Peptidase M15 from Bacteroidales was the target of a 68-residue minibinder with three helices. The site combined a partly hydrophobic helical surface with neighboring loops that mixed charged and nonpolar side chains.

Target sequence: MNPFPVREPEREKLSEHFTITEMSRSATAIRHGWDNKPTELAVVNLRLLCENVLEPLRRRFGVLRITSGYRSKKVNEAVGGAEFSQHLYGEAADIFVPNAEVGKKMFDFIRQTLPYDQLIYECRRRDNAQWIHVSYSIEHLRRQHFMHYEMPDNSAKALRKVG

Starting binder sequence: MYKLSLEELVELHARALGRRLAREAKRGASPEEIARIYLEGARTFLYIYYRQNGLSDEEARRRAERLR

Co-folded model of the target and the binder:
Amino acid sequence: MNPFPVREPEREKLSEHFTITEMSRSATAIRHGWDNKPTELAVVNLRLLCENVLEPLRRRFGVLRITSGYRSKKVNEAVGGAEFSQHLYGEAADIFVPNAEVGKKMFDFIRQTLPYDQLIYECRRRDNAQWIHVSYSIEHLRRQHFMHYEMPDNSAKALRKVG
Amino acid sequence: MYKLSLEELVELHARALGRRLAREAKRGASPEEIARIYLEGARTFLYIYYRQNGLSDEEARRRAERLR
């Protein structure tokens, strides 16, 4: 019998470099004292996303900064997320983009080489924050991609369809 | 490496597809739209299965897309 307990990080691993903690981290949840623990199904979806998209992306570009992964319903509402956001199901991640040159390379790499359902390049007007939203769904992989620069409304609902 | 058994993949895929189908039916989706969602779901199921079993992205897509 092993005299040392199994380490906590090993039980929460989703893939080689990603953990449940990282993929469910939420400053919004912390500020409100809310739980942001993924459901069992969301954990399966996160593992698929990490294995099929985030790990290959990390191998190409180095360590990724995941700004949002799984969102509980309360967290999603508080951040203005779409009613049927794929973040609610563990199917999506937002990846920090430090500048437009890196962002374009990451976006094009995903678009050309990886499986995905939605791929969106986001730019928020008020502070010029840039990120890539990418999703992987067990029931559909549409390979839809968009460039989304914030519209005058500044509505998170626009993230479901650019149009 | 994370890999779903066939039984696990079938169960999880069916639950996810069922939720989407129920939502679209409630929104008034036509029978033709529902049928397309079933077909898209079946293709995605096959793609994932083939990838987990070692086929390349291109080969998995090719085989899954043969389902008509």
């Amino acid at each position: 019998m092993n005299p040392f307990p199994v380490r906590e990080p090993e039980r929460e691993k989703l893939s080689e470099h990603f953990t449940i903690t990282e993929m469910s981290r939420s400053a919004t949840a912390i500020r409100h004292g809310w739980d942001n623990k993924p459901t069992e199904l969301a954990v399966v979806n996160l593992r698929l996303l990490c294995e099929n998209v985030l790990e290959p992306l990390r191998r190409r570009f180095g360590v990724l900064r995941i700004t949002s992964g799984y969102r509980s319903k309360k967290v999603n509402e508080a951040v203005g997320g779409a009613e049927f956001s794929q973040h609610l199901y563990g199917e999506a991640a937002d990846i920090f983009v430090p500048n437009a040159e890196v962002g374009k390379k990451m976006f094009d790499f995903i678009r050309q080489t990886l499986p995905y359902d939605q791929l969106i390049y986001e730019c928020r007007r008020r502070d010029n924050a840039q990120w890539i939203h990418v999703s992987y769904s067990i029931e559909h992989l549409r390979r839809q991609h968009f460039m989304h620069y914030e519209m005058p409304d500044n509505s998170a609902k626009a993230l479901r369809k650019v149009g | 490496m994370y890999k779903l058994s066939l039984e696990e993949l079938v169960e999880l895929h069916a639950r996810a597809l069922g939720r989407r189908l129920a939502r679209e039916a409630k929104r008034g989706a036509s029978p033709e739209e529902i049928a397309r969602i079933y077909l898209e779901g079946a293709r995605t199921f096959l793609y994932i299965y083939y990838r987990q079993n070692g086929l390349s992205d291109e080969e998995a897509r090719r085989r899954a897309e043969r389902l008509r």

All structures and binding outcomes were computed, not measured.

At the start, the binder's Y2 and L12 lay against the target helix bearing V44, R47, L48 and E51. The binder's first two helices gathered around the target loop from Y136 to R143, where binder R20 formed a salt bridge with target E139. Edited positions always refer to the binder.

The variant with T to H at position 44 and R to K at position 61 was predicted to be unfavorable for binding. In the second helix, T44 had rested on target E139, H140 and L141, while R61 in the third sat near the like charge of target R143. The variant could not be placed reliably, so contacts did not explain the loss.

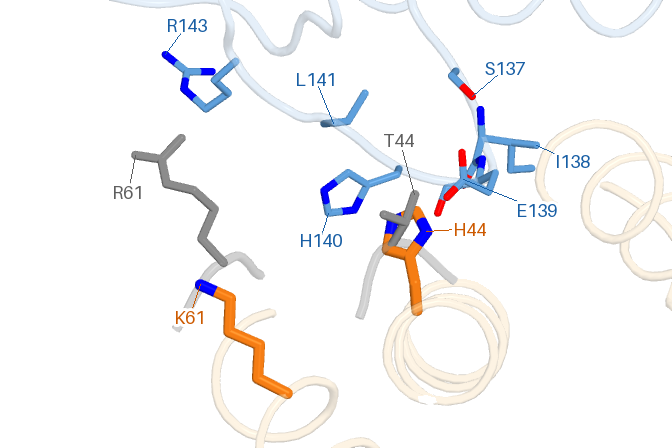
T to H at position 44 and R to K at position 61 near target E139, H140, L141 and R143, with old side chains gray, new ones orange and target residues blue. Each close-up shows one of several predicted models, with close polar atoms joined by dashes; the text counts only contacts that most of the models share.

In terms of predicted binding, H to S at position 13 with R to E at position 66 was a step backward from the starting design. In the first helix, H13 had leaned on target E139, whereas the smaller serine only grazed target I138. Position 66, in the third helix, made no lasting contact in either form. Lost packing was a plausible cause, although the charge reversal could also have mattered.

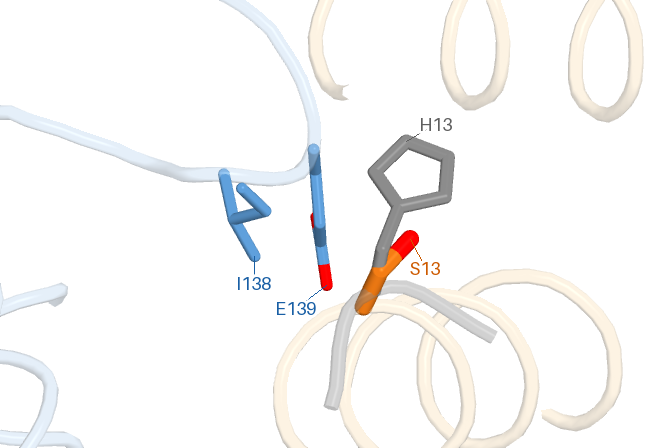
H to S at position 13 beside target I138 and E139.

With Y to F at position 2 and T to R at position 44, modelled binding worsened. In the N-terminal loop, phenylalanine kept tyrosine's contacts with target R47, L48 and E51. Arginine gained a hydrogen bond to the backbone of target I138 but left target H140, and binder Y47 came off target L141. The long side chain may have disturbed the fit along this loop.

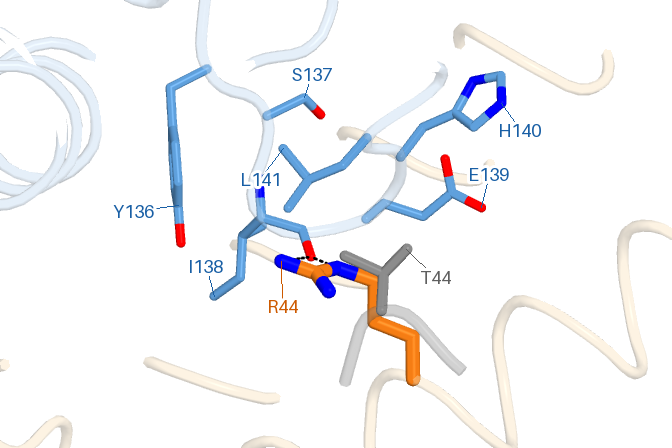
T to R at position 44 against target I138, E139, H140 and L141.

Next came L to F at position 17 and G to A at position 41, which together tended to weaken predicted binding. Both original residues, in the first and second helices respectively, had only brushed target E139. Added bulk may have crowded the helices, but there was no dependable pose to confirm it.

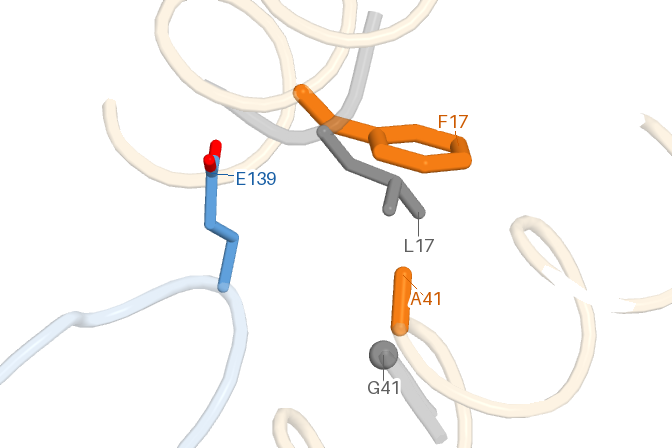
L to F at position 17 and G to A at position 41 near target E139.

Against the target, the variant with Y to D at position 2 and T to D at position 44 was predicted to perform far worse than the starting design. Its placement was uncertain. The old side chains had touched target E51 and E139 respectively, so repulsion between acids was a reasonable suspicion, as was loss of the aromatic ring.

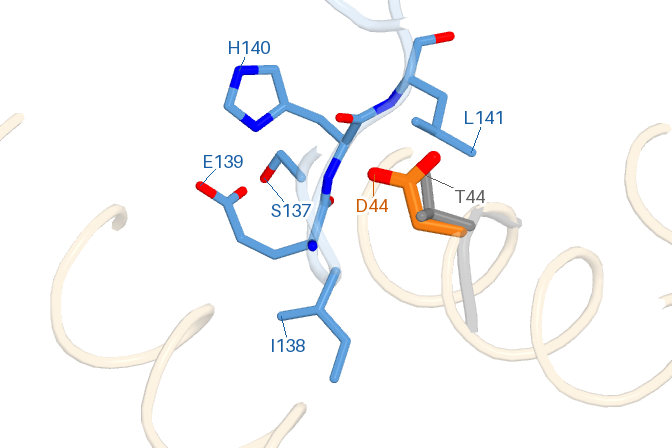
T to D at position 44, laid onto the earlier pose, near target E139, H140 and L141.

Combining L to W at position 12 with T to R at position 44 was computed to be unfavorable for binding. L12, in the first helix, had covered target V44, and no trustworthy arrangement emerged for the new residues. Arginine at 44 had now fared poorly with different partner edits, suggesting that compact threonine suited the target loop better.

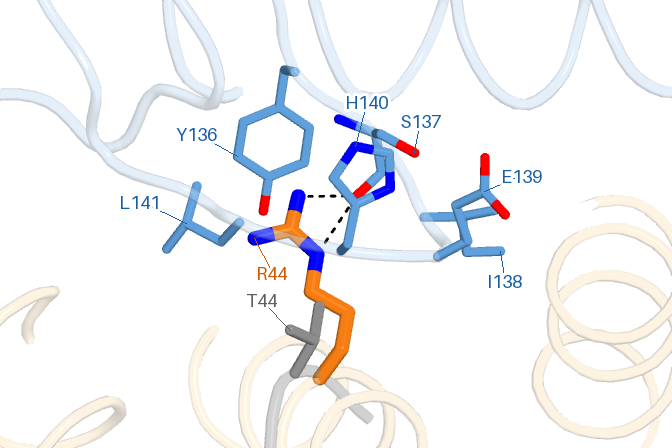
T to R at position 44 beside the target loop from Y136 to L141.

For expected binding, L to Y at position 9 with I to M at position 48 was a step backward. Binder L9 and I48 had met target I138 from the first and second helices, with I48 also touching target Y136. Branched aliphatic side chains generally suit such hydrophobic patches, but the variant's pose was too doubtful to show what changed.

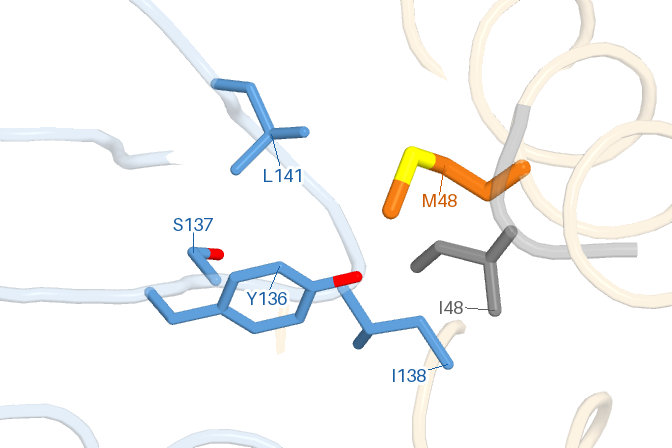
I to M at position 48 near target Y136, I138 and L141.

Binding with A to R at position 16 and I to V at position 48 was predicted to worsen. In the first helix, alanine had simply rested on target E139; arginine formed salt bridges with target E91 and E139 and reached Y89. Valine retained target Y136 and I138 and added L48. However, binder H13 lost target E139, and binder Y2 lost target L48. Those losses may have outweighed the attractive new pairings, though the contacts gave no clear answer.

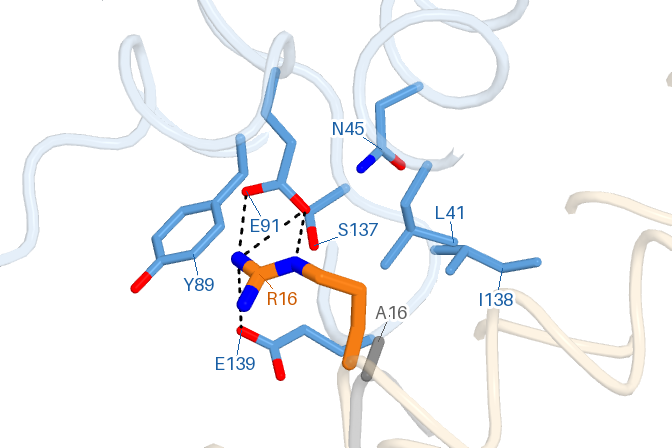
A to R at position 16 among target Y89, E91 and E139.

Next came Y to L at position 2 and E to N at position 40, which together greatly improved predicted binding. Leucine kept target R47 and L48 but gave up E51. In the second helix, binder E40 had pressed on target H140, while asparagine only skimmed target E139 and H140. Elsewhere, binder R20 gained a salt bridge with target E91, and binder R19 and R23 reached target L41 and Y89 respectively. Removing a negative charge near target E139 may have let the first helix settle in, although neither edit was tested alone. Both were carried forward as the best design so far.

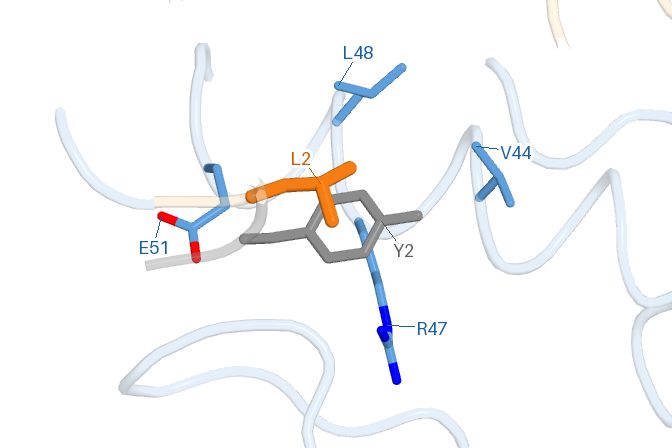
Y to L at position 2 beside target R47, L48 and E51.

Against the target, the variant with L to Y at position 2 and L to F at position 4 was predicted to perform better than the best design so far. The restored tyrosine kept target R47, left L48 and made a backbone hydrogen bond to target E51. In the same binder loop, L4 had scarcely reached target I138, whereas phenylalanine lay across target V44 and L48. Its broad ring probably covered that hydrophobic patch well. This variant, which retained N40, became the best design so far.

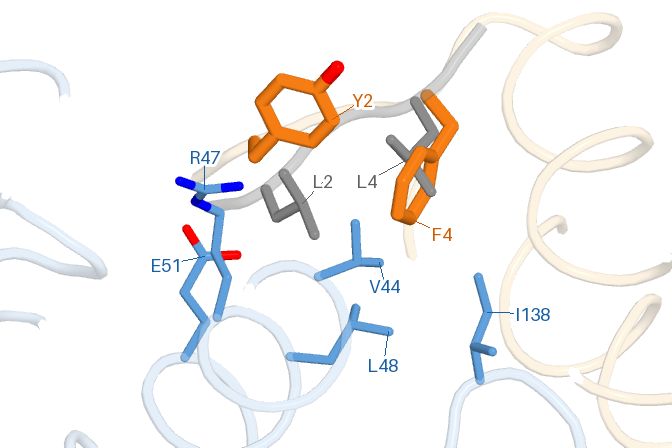
L to Y at position 2 and L to F at position 4 near target V44, R47, L48, E51 and I138.

The pairing of L to N at position 17 and R to L at position 20 was strongly unfavorable for modelled binding. Asparagine preserved leucine's contact with target E139 and added a backbone hydrogen bond. Leucine at 20, a turn along the first helix, still touched target E139 but lost the salt bridges to E91 and E139 and the contact with H140. Binder N40 also lost its hydrogen bond to target H140. The acidic patch probably needed a positive partner.

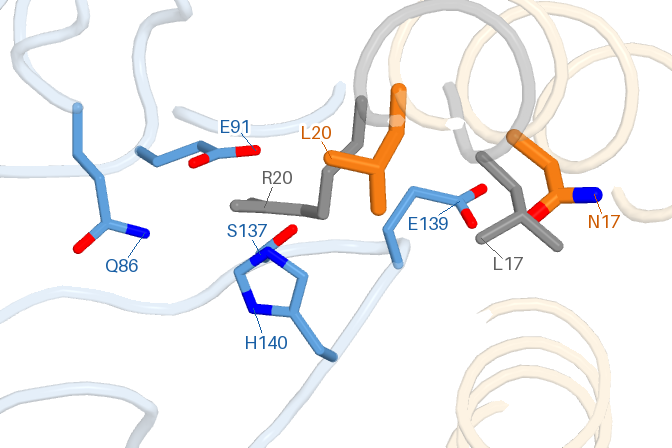
R to L at position 20 and L to N at position 17 near target E91, E139 and H140.

In terms of predicted binding, Y to R at position 2 with L to F at position 12 was neither a clear gain nor a clear loss. Arginine stayed against target R47, bringing like charges together, and the backbone bond to target E51 disappeared. Phenylalanine extended leucine's contact with target V44 to target E40 and L41. These effects may have cancelled, and neither edit was kept.

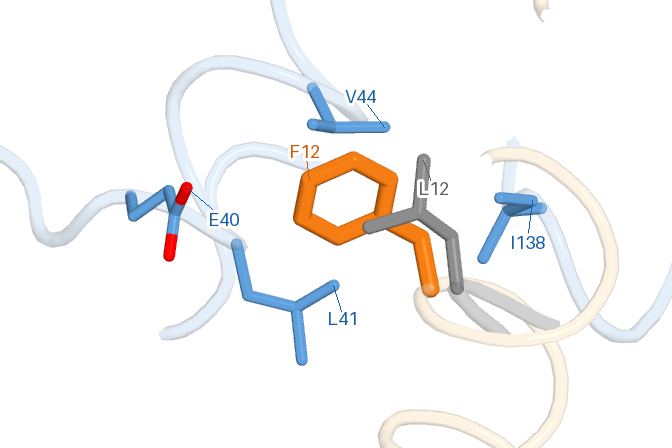
L to F at position 12 against target E40, L41 and V44.

With R to M at position 23 and I to V at position 48, computed binding worsened sharply. The binder adopted a different pose. In the first helix, R23 had lain on target F84 and Y89, whereas methionine met target E40 and L41; position 48 moved from target I138 to P115. Arginine often packs well against aromatic rings, so it may have helped isoleucine hold the earlier orientation.

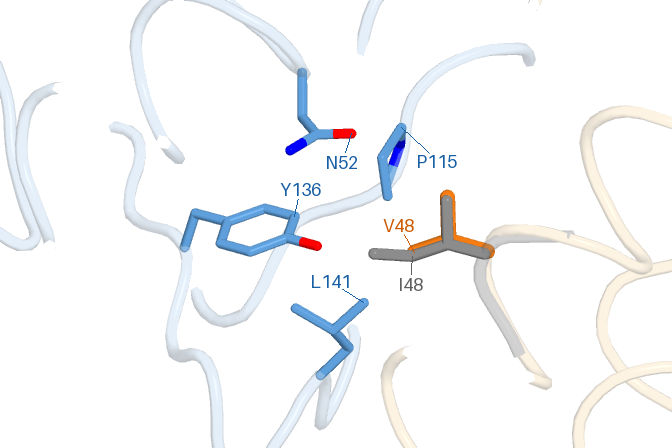
I to V at position 48, with the old binder laid onto the new pose, near target P115, Y136 and L141.

Next came F to N at position 4 and R to M at position 61, which together greatly weakened predicted binding. F4 had covered target V44 and L48, and R61 had touched target R143 despite their like charges. No reliable pose resulted. A small polar amide probably made a poor substitute for the ring, though the edit at 61 could have contributed.

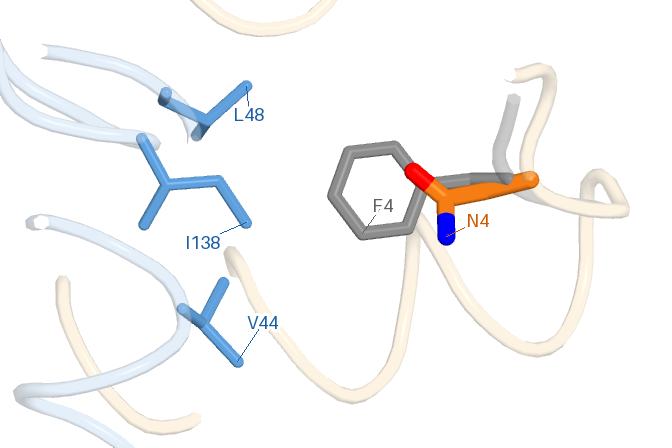
F to N at position 4, laid onto the earlier pose, near target V44, L48 and I138.

Against the target, the variant with H to F at position 13 and Q to S at position 52 was expected to perform worse than the best design so far. Phenylalanine touched target E139 as histidine had, and position 52 in the second helix had no stable contact either way. Yet binder M1, Y2 and F4 lost their packing on target E51, R47 and V44 respectively, suggesting an indirect loosening of the N-terminal loop.

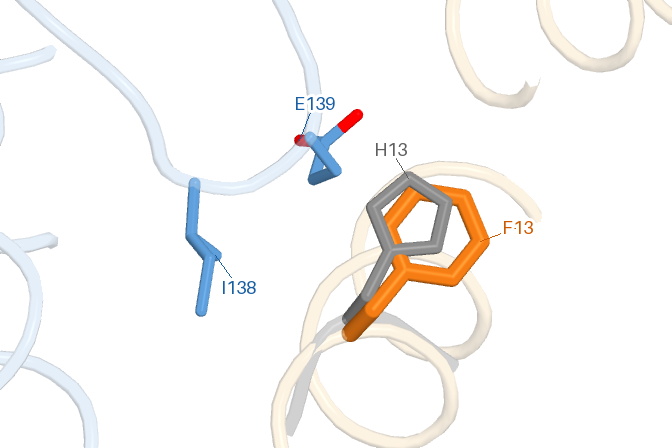
H to F at position 13 beside target I138 and E139.

Combining A to Y at position 16 with R to I at position 27 was predicted to be highly unfavorable for binding. Tyrosine reached beyond target E139 to pack against L41, N45 and I138, with hydrogen bonds to target N45 and the backbone of L41 and A42. Farther along the first helix, isoleucine barely reached target F84, where arginine had rested. Binder R20 lost its salt bridge to target E91, and binder N40 its bond to target H140, so the ring may have displaced more valuable interactions.

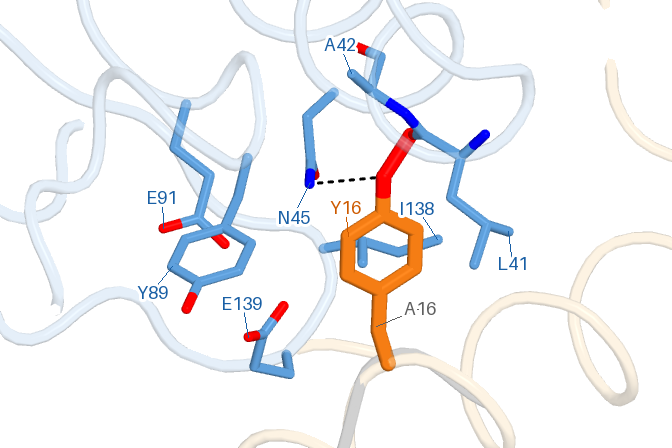
A to Y at position 16 among target L41, A42, N45, I138 and E139.

For modelled binding, R to P at position 15 with R to K at position 61 was a large step backward. R15 had made only glancing contact with target L41, and R61 had lain against target R143. The new contacts could not be established. Proline lacks a backbone amide hydrogen and may have disrupted the first helix, which carried much of the interface.

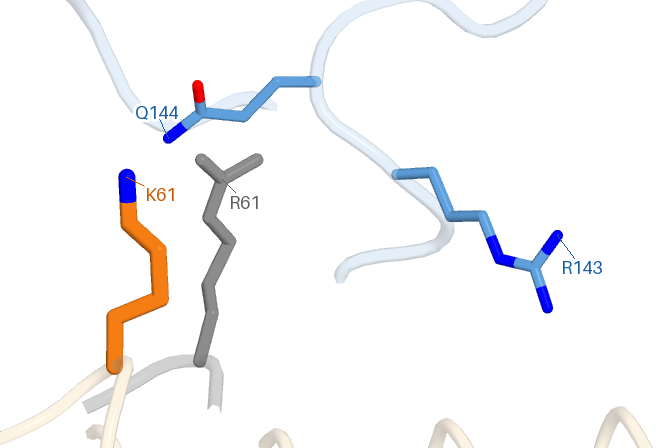
R to K at position 61 near target R143 and Q144.

Binding with F to L at position 4 and H to S at position 13 was predicted to worsen greatly. Leucine still met target V44 and L48, while serine touched target I138 in place of E139. Along the first helix, L17 lost target E139, R19 lost target L41, and R20 lost its salt bridge to target E91. The smaller side chains may have let that helix shift.

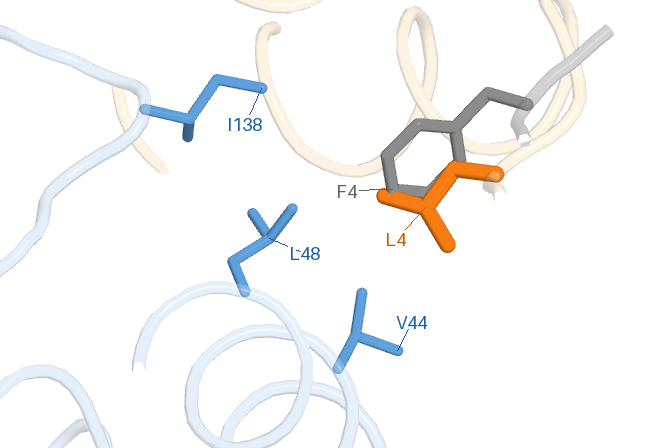
F to L at position 4 near target V44, L48 and I138.

Next came Y to E at position 2 and N to H at position 40, which together tended to weaken computed binding. Glutamate made no lasting contact, giving up tyrosine's packing on target R47 and backbone bond to target E51. Histidine only brushed target E139 and H140, without asparagine's hydrogen bond to the latter. Either loss could have accounted for the result.

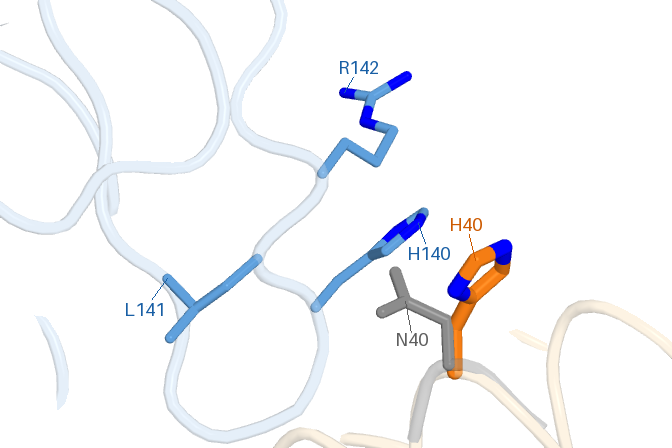
N to H at position 40 near target H140, L141 and R142.

The best design overall differed from the start by L to F at position 4 and E to N at position 40, with position 2 back at tyrosine. It was predicted to bind far better than the starting design, and its interface was modelled with confidence.

Final binder sequence: MYKFSLEELVELHARALGRRLAREAKRGASPEEIARIYLNGARTFLYIYYRQNGLSDEEARRRAERLR

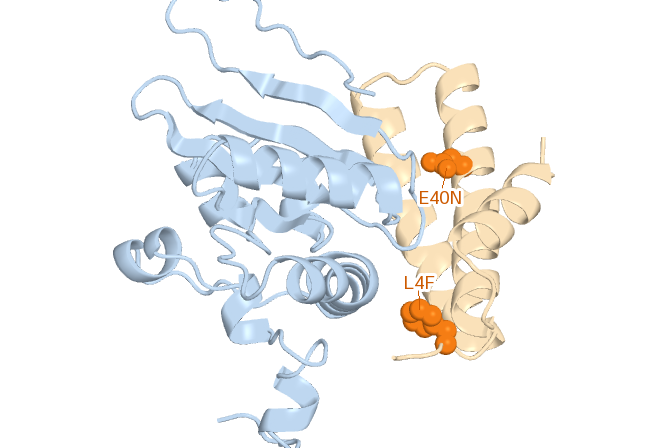
The whole final complex, with the target pale blue, the binder pale orange and the changed side chains, F4 and N40, as orange spheres.

Because edits came in pairs, preferences at single positions remained inferences. The predictions favored an aromatic F4 over target V44 and L48, and a neutral N40 able to hydrogen bond with target H140. They favored keeping R20 paired with target E91 and E139, R23 against target F84 and Y89, and R27 against target F84. Around the target loop, they favored the binder's small A16, compact T44 and H13 near target E139, its aliphatic L9 and I48 on target I138, and its Y47 on target P115 and L141. Binder position 2 appeared more tolerant, though variants with acids there lost ground. The predictions argued against bulky or charged residues at 16 and 44, serine or phenylalanine at 13, valine at 48, proline within the first helix, and new contacts made at the expense of the network around target E91, E139 and H140.